# Tuning a minibinder against a bacterial regulator

The target was a predicted transcriptional regulator from Eubacteriales, possibly one domain of a larger protein.

Target sequence: MKTVNPYHYVTNCISGKWKMTLLHHIHHYGKIRFNETKKTLGVSEKVLSQQLKELARDGLVERIQYNTIPLKVEYILTPAGEDLIPALDILYIWSVRRLAALNMPIDPDAFKVHTELKYEDQLMDIMDTYMKKHVSEDGDASEKEPDSGSDGTSASH

The starting design was an 88-residue helical minibinder: SERYEELRRVFHEFFRHFQAMLASKDPEAREREAEKIIKLFAAVEDPAIRERLAFYVEFLYNIVERSGKPAYAPIVEALREAIEVLRR

Backbone model:
């Protein structure tokens, strides 16, 4: 059995202009419909169809067809797709900070899911995780504390 | 955690005011929401909460400021002031 480079695998899963946006969009709303998503994102039918097909091929989304008139098709995240979302959120935060540091323009409409009220709790959790890992270390992380003892002790007893 | 719940509550209230500014075309309504944000953040005493709020607000600030949309200019200024209050 051939081994797989994990970076090649994840690159293949998320490559494409709209894949990360689609994953976040489905995560935020729980499900999406093709025609509504095409209009909301302003993406061509051909591109949207191909990228949803690739996401489904990779097991990140599931296409659900309902027996209704007219025909109803929806897309949801699989458990693997949901598990990927926190990693994509970290990449998004990194990208915004990087673009700002480079004075590059940011398209707020391409990622409006992150600025919507319904997403705010998830955004807070990911931002806090990112801050603890990547930002709070800009202080005196190498400073030696000779006698810190139990500095977290409060006067609770 | 009790600190996280206070952070969550303050951020939710901030976020409602922020969304109201984005939705409004009335300059006076936007200024009232901005003043509410300033008052809200000025009342936060815990430095760890202030630091986390500033990080969250700066993320939003970067998005609206780097968009270059003229309609966002008052919102950009309100967020800049809000970050200054948190970092005093």
């Amino acid at each position: 059995m051939k081994t797989v480079n994990p970076y090649h695998y994840v690159t293949n899963c998320i490559s494409g202009k709209w894949k990360m946006t689609l994953l976040h969009h489905i995560h935020h709303y729980g499900k999406i419909r093709f025609n509504e998503t095409k209009k909301t994102l302003g993406v061509s039918e051909k591109v949207l169809s191909q990228q949803l097909k690739e996401l489904a091929r990779d097991g990140l989304v599931e296409r659900i067809q309902y027996n209704t008139i007219p025909l109803k098709v929806e897309y949801i995240l699989t458990p693997a797709g949901e598990d990927l979302i926190p990693a994509l959120d970290i990449l998004y935060i990194w990208s915004v900070r990087r673009l700002a540091a480079l004075n590059m323009p940011i398209d707020p409409d391409a990622f409006k899911v992150h600025t919507e009220l319904k997403y705010e709790d998830q955004l807070m959790d990911i931002m806090d995780t990112y801050m603890k890992k990547h930002v709070s270390e800009d202080g005196d992380a190498s400073e030696k504390e000779p006698d810190s003892g139990s500095d977290g002790t409060s006067a609770s007893h | 955690s009790e600190r996280y719940e206070e952070l969550r509550r303050v951020f939710h209230e901030f976020f409602r005011h922020f969304q109201a500014m984005l939705a409004s075309k009335d300059p006076e309504a936007r200024e009232r929401e901005a003043e509410k944000i300033i008052k809200l953040f000025a009342a936060v005493e815990d430095p760890a909460i202030r630091e986390r709020l500033a990080f969250y607000v700066e993320f939003l600030y970067n998005i609206v400021e780097r968009s270059g949309k003229p309609a966002y200019a008052p919102i950009v200024e309100a967020l800049r002031e809000a970050i200054e209050v948190l970092r005093r």

The site mixed greasy side chains, notably the target's Met124, Met127 and Met131, with acids such as Glu120, Asp121 and Asp128. The binder met it mainly with helices 1 and 3. All structures here were computed, and every verdict on binding came from prediction rather than measurement.

A script chose the mutations, and each step was built on and compared with the best design so far, called the reference. Mutations always name binder residues.

## 1. p.Leu7Met and p.Arg8Ile

This helix 1 pair was expected to reduce affinity. Both original residues had rested on the target's Met124, and Arg8 had formed a salt bridge with Asp121, which isoleucine cannot do. The variant had no reliable pose and neither mutation was tested alone, so the cause stayed uncertain. The starting design remained the reference.

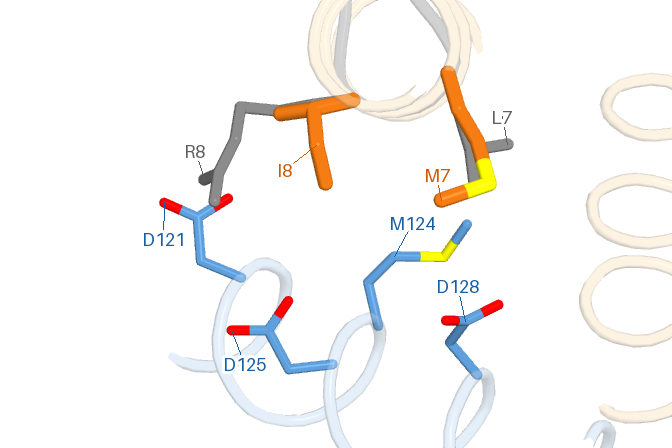
The p.Leu7Met and p.Arg8Ile sites near the target's Asp121 and Met124, with old side chains in gray, new ones in orange and target residues in blue. Here and below, any dashes link polar atoms that lie close in one sampled model; the text goes by what most predictions agree on, which may be fewer bonds.

## 2. p.Glu81Arg

Predicted affinity was essentially unchanged by p.Glu81Arg. Neither residue at this helix 4 position made steady contact with the target, which probably explained why reversing the charge mattered so little. The mutation was not kept.

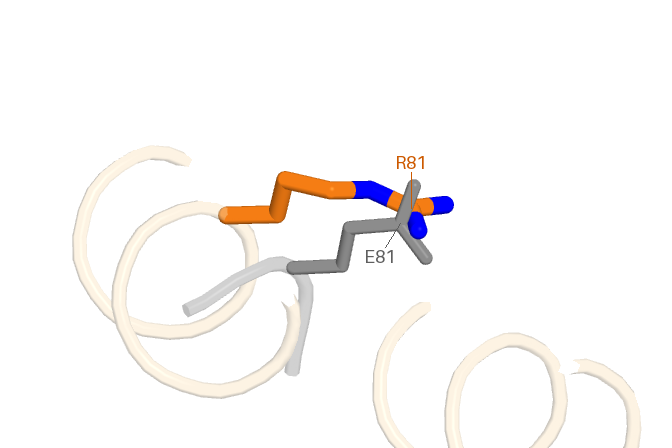
The p.Glu81Arg site, with no target residue close enough to draw.

## 3. p.Phe55Gly

In helix 3, p.Phe55Gly was expected to enhance affinity greatly. Phe55 had lain against the target's Arg97, Met127, Tyr130 and Met131, whereas glycine only grazed Met131.

The binder shifted its pose. Its Phe11 gained the target's Met127, His12 reached Leu117 and Phe15 met Phe111, while contacts with Thr115 were lost. Glycine usually destabilizes helices, but removing the ring apparently let this binder settle into a better fit. This became the reference.

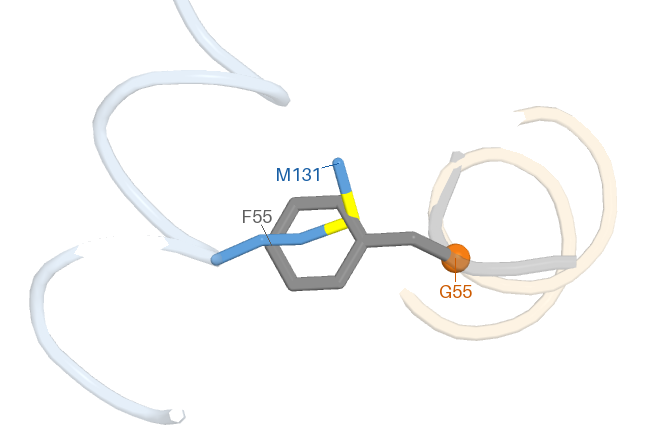
The p.Phe55Gly site beside the target's Met131, with the old binder laid onto the new pose.

## 4. p.Arg52Lys

With p.Arg52Lys, affinity was expected to stay about the same. Lysine preserved the salt bridge from helix 3 to the target's Asp128, suggesting that either positive side chain would serve. The reference retained arginine.

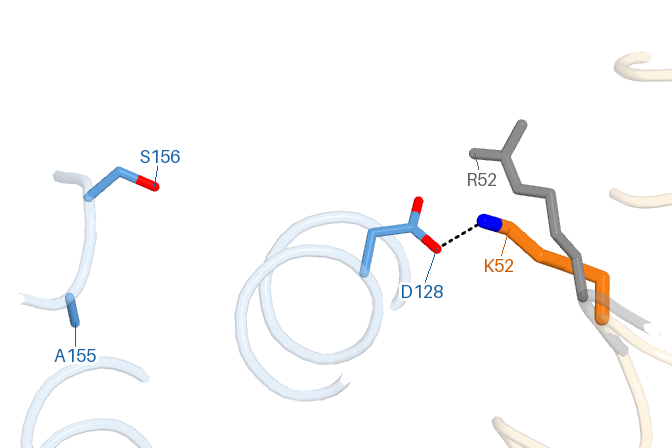
The p.Arg52Lys site with the target's Asp128, Ala155 and Ser156.

## 5. p.Leu22Ile and p.Tyr56Leu

Together, these mutations were expected to reduce affinity. In helix 1, Ile22 touched the target's Pro108 and Lys112 as leucine had. In helix 3, Leu56 kept contact with Met124, Met127 and Asp128, but lost tyrosine's packing on Met131 and its hydrogen bond to Asp128. Either mutation could have been responsible, and both were dropped.

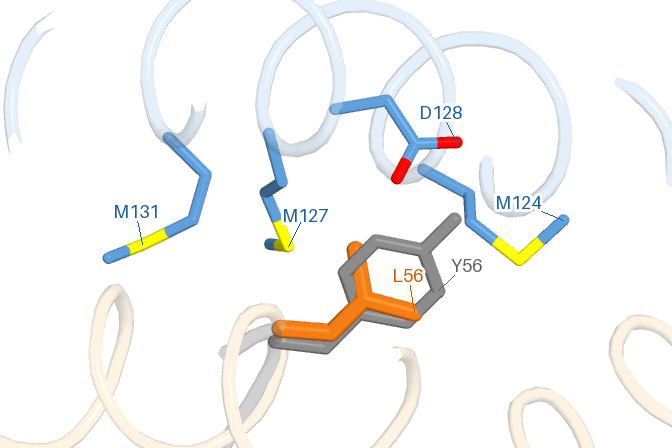
The p.Tyr56Leu site among the target's Met124, Met127, Asp128 and Met131.

## 6. p.Tyr4Phe and p.Tyr56Ile

The combination of p.Tyr4Phe and p.Tyr56Ile was expected to enhance affinity. Phe4, in helix 1, stayed on the target's Met124. Ile56 touched only Met127 and Asp128, giving up the hydrogen bond, while the binder's Phe59 gained Met131 and Leu60 gained Met127.

A smaller residue at 56 may have let its neighbors close in, but size was not a full explanation, since the previous pair had also shrunk it. Neither mutation could claim sole credit, and both entered the reference.

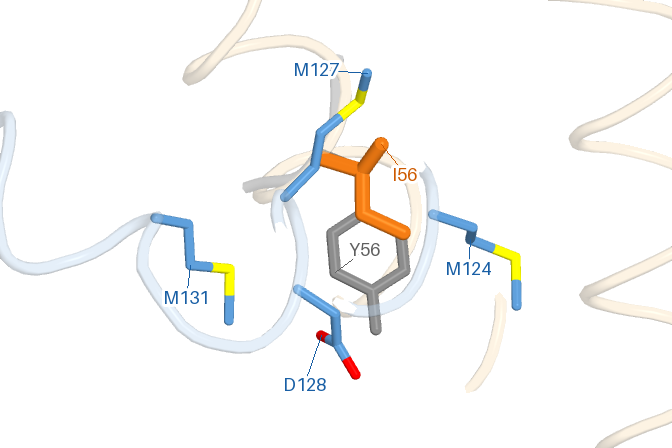
The p.Tyr56Ile site facing the target's Met124, Met127, Asp128 and Met131.

## 7. p.Gln19Ser and p.Phe59His

A reduction in affinity was predicted for this pair. Gln19, in helix 1, had hydrogen-bonded to the target's backbone at Phe111 and Val113 and leaned on His114; the shorter serine kept only the Phe111 bond.

In helix 3, Phe59 had nestled among the target's Ala100, Met127, Tyr130, Met131 and His134. The more polar histidine bonded to Met127's backbone and touched Met127 and Lys132, but left the rest. Either loss could have mattered, and the pair was discarded.

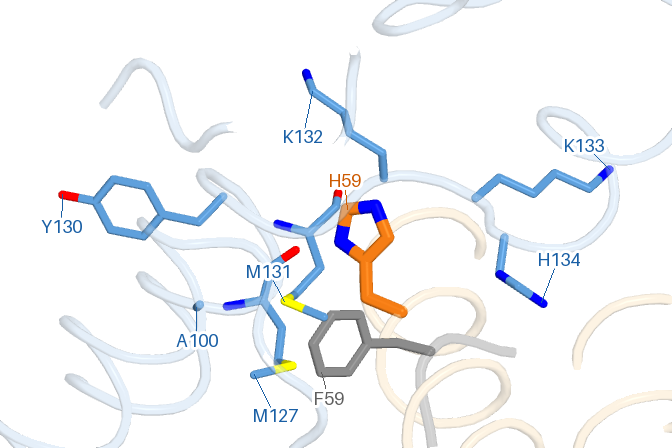
The p.Phe59His site with the target's Ala100, Met127, Tyr130, Met131, Lys132 and His134.

## 8. p.Ile56Tyr and p.Leu60Phe

These helix 3 mutations were expected to reduce affinity. Tyr56 recovered its wider packing and its hydrogen bond to the target's Asp128, and Phe60 touched Phe111 and Met127 as leucine had. However, the binder's Phe59 lost Met131. The added rings may have crowded the interface, though their effects could not be separated. The reference stood.

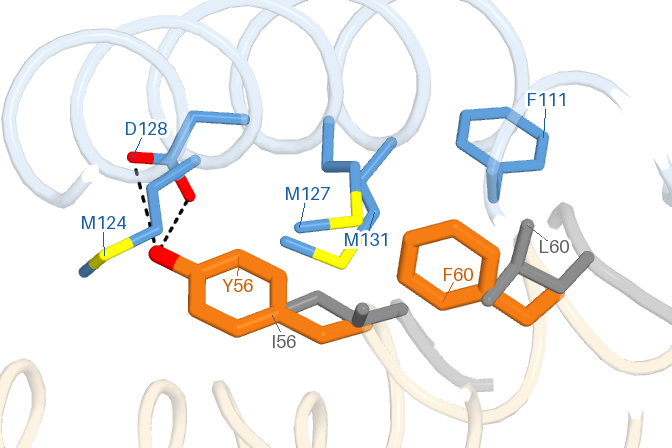
The p.Ile56Tyr and p.Leu60Phe sites near the target's Phe111, Met127, Asp128 and Met131.

## 9. p.Ile63Lys

Affinity was expected to fall sharply with p.Ile63Lys. Ile63, in helix 3, had fitted against the target's Ile106, Pro108 and Phe111, and no dependable pose emerged with lysine. Burying a charge in that nonpolar patch was the likely problem, so isoleucine stayed.

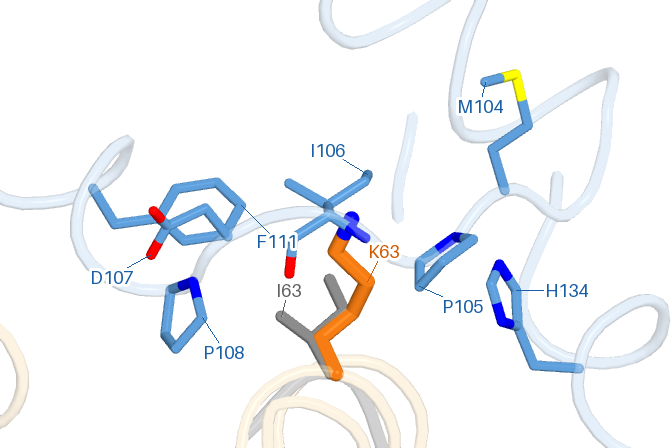
The p.Ile63Lys variant laid onto the earlier pose, near the target's Ile106, Pro108 and Phe111.

## 10. p.Phe59Trp and p.Lys69Tyr

This pair was expected to reduce affinity severely, and the variant could not be placed with confidence. Tryptophan added bulk where Phe59 had sat among the target's Met127, Tyr130 and Met131. Tyrosine removed the charge of Lys69, a loop residue that had formed salt bridges with Asp107 and Asp109. This step could not apportion the blame, and neither was kept.

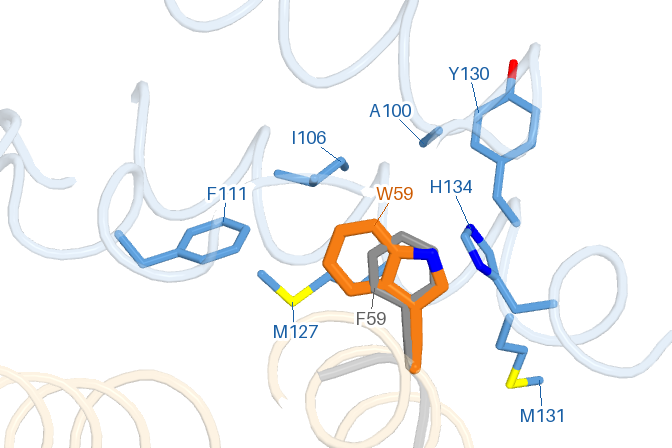
The p.Phe59Trp site laid onto the earlier pose, near the target's Ala100, Met127, Tyr130 and Met131.

## 11. p.Lys25Tyr and p.Phe59Leu

A large drop in predicted affinity followed these mutations. The binder's loop residue Lys25 had only brushed the target's Lys39, while tyrosine hydrogen-bonded to the backbone of Lys39 and Thr40. Leu59 held Met127 and Tyr130 but lost Ala100, Met131 and His134. Leucine may have underfilled that space, although Tyr25 could also have contributed. Both were set aside.

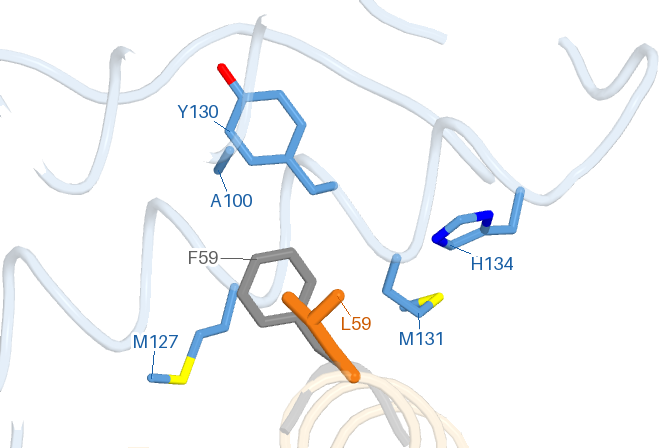
The p.Phe59Leu site with the target's Ala100, Met127, Tyr130, Met131 and His134.

## 12. p.Phe18Leu

On its own, p.Phe18Leu was expected to reduce affinity markedly. Phe18, in helix 1, had packed against the target's Phe111, and the leucine variant had no credible pose. Being hydrophobic was apparently not enough; the ring's reach or flat face seemed to matter. Phenylalanine was retained.

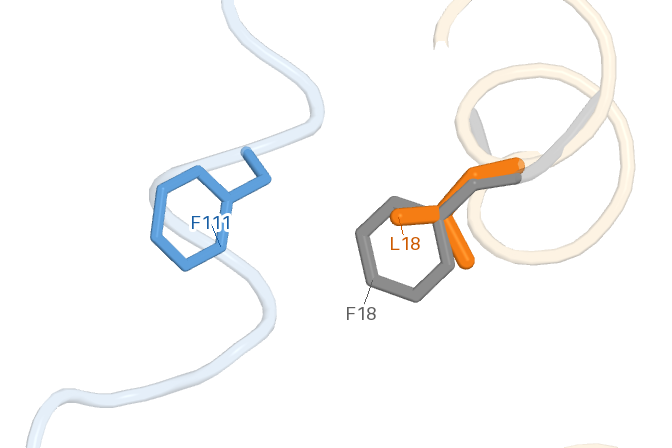
The p.Phe18Leu variant laid onto the earlier pose, beside the target's Phe111.

## 13. p.Leu60Tyr

Introducing p.Leu60Tyr was expected to reduce affinity greatly. Leu60 had touched the target's Phe111 and Met127, and with tyrosine the pose became uncertain. Phenylalanine had still docked here in step 8, albeit alongside another mutation, so a hydroxyl in greasy surroundings may have compounded the extra bulk. Leucine stayed.

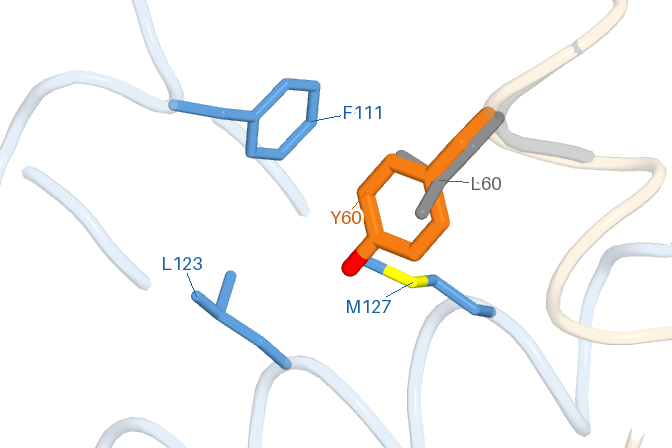
The p.Leu60Tyr variant laid onto the earlier pose, near the target's Phe111, Leu123 and Met127.

## 14. p.Ile56His

The prediction for p.Ile56His was a steep reduction in affinity. Isoleucine's packing on the target's Met127 and Asp128 gave way to no reliable pose. Tyrosine had docked here, so a ring as such was not forbidden, but histidine's more polar one may have suited Met127 poorly. The reference was unchanged.

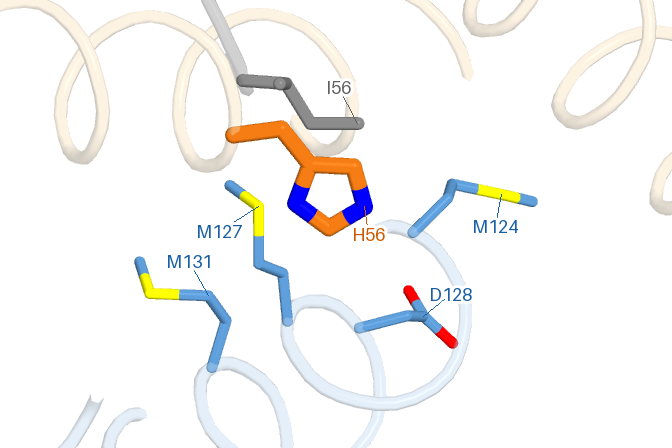
The p.Ile56His site near the target's Met124, Met127, Asp128 and Met131.

## 15. p.Phe15Arg

In helix 1, p.Phe15Arg was expected to reduce affinity substantially. Arginine made a salt bridge with the target's Glu120 and a hydrogen bond to His114's backbone, but surrendered the packing on Phe111 and Leu123. The binder's Arg16 also lost its bridge to Glu120, and His12 its bond to Asp121. The new polar links seemingly could not repay those losses, and Phe15 remained.

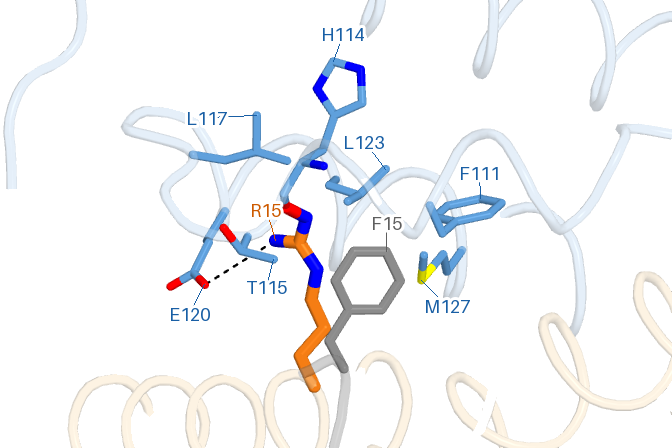
The p.Phe15Arg site among the target's Phe111, His114, Glu120 and Leu123.

## 16. p.His12Tyr

Affinity was expected to decline with p.His12Tyr. In helix 1, His12 had packed on the target's Leu117 and Glu120 and hydrogen-bonded to Glu120 and Asp121. Tyrosine kept the packing and the Asp121 bond but lost the bond to Glu120. Histidine's compact ring probably matched these acids better, and it was kept.

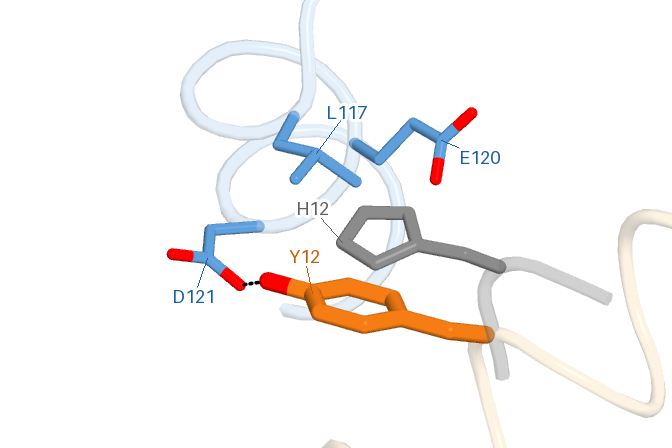
The p.His12Tyr site beside the target's Leu117, Glu120 and Asp121.

## 17. p.Phe4Arg

A major reduction in affinity was expected from p.Phe4Arg. Arginine left the target's Met124 for salt bridges with Asp125 and Asp128. The pose shifted, undoing the contacts with Met127, Leu117 and Phe111 that helix 1 had gained in step 3. A ring on Met124, whether tyrosine or phenylalanine, apparently helped hold that arrangement. Arginine was rejected.

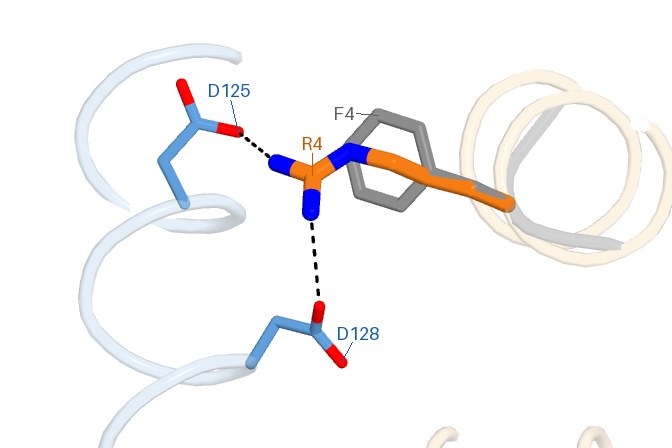
The p.Phe4Arg site near the target's Asp125 and Asp128, with the old binder laid onto the new pose.

## 18. p.Lys69Tyr

By itself, p.Lys69Tyr was expected to reduce affinity sharply, and it left no trustworthy pose. Losing the salt bridges to the target's Asp107 and Asp109 was the likely cause. This mutation could therefore account for step 10, leaving the effect of Trp59 unknown. Lysine stayed.

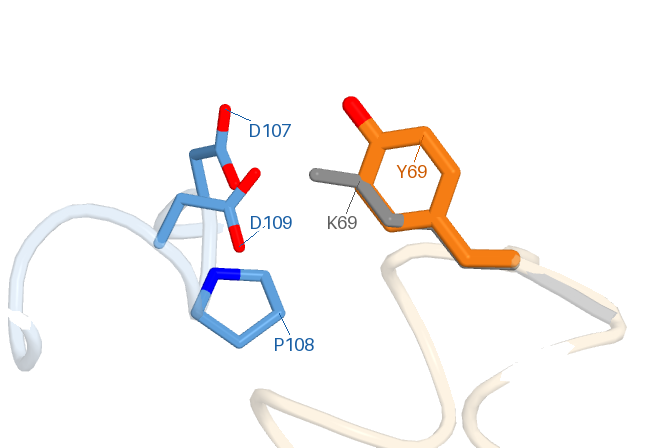
The p.Lys69Tyr variant laid onto the earlier pose, by the target's Asp107, Pro108 and Asp109.

## The resulting design

The best design came from step 6 and carried p.Tyr4Phe, p.Phe55Gly and p.Tyr56Ile. It had a confidently modelled interface and was expected to have much higher affinity than the start.

Final sequence: SERFEELRRVFHEFFRHFQAMLASKDPEAREREAEKIIKLFAAVEDPAIRERLAGIVEFLYNIVERSGKPAYAPIVEALREAIEVLRR

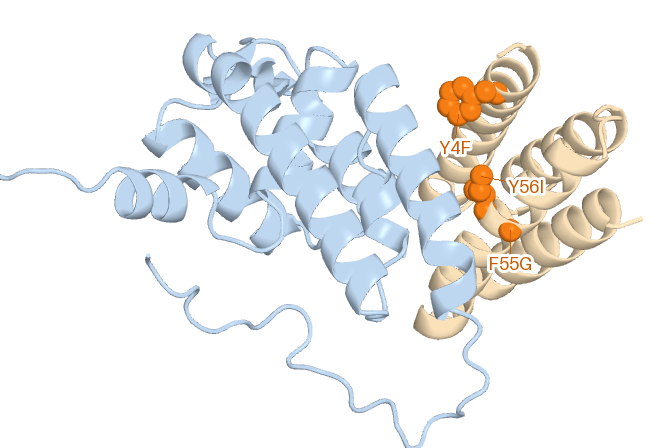
The final complex, with the target in pale blue, the binder in pale orange and side chains that differ from the start as orange spheres.

## What this target wants

The predictions favored a well-fitted hydrophobic center. On helix 1, that meant aromatic rings: Phe15 and Phe18 on the target's Phe111, with Phe4 and Phe11 on Met124. On helix 3, it meant aliphatic Ile56, Leu60 and Ile63 across the target's Met127, Phe111 and Pro108, with room left at position 55, where only glycine was tried as a replacement. Phe59 also looked worth keeping, though it was only ever changed in pairs.

Around that center, the predictions favored polar partners for the target's acids: His12 for Glu120 and Asp121, Lys69 for Asp107 and Asp109, and arginine or lysine at 52 for Asp128. The binder's Arg8 and Gln19 made plausible supporting contacts that were never tested singly.

The changes to avoid were positive charges at binder positions 4, 15 and 63, polar rings such as histidine at 56 or tyrosine at 60, trimming Phe18, and tyrosine at 12 or 69. In these models, new salt bridges did not make up for lost hydrophobic packing.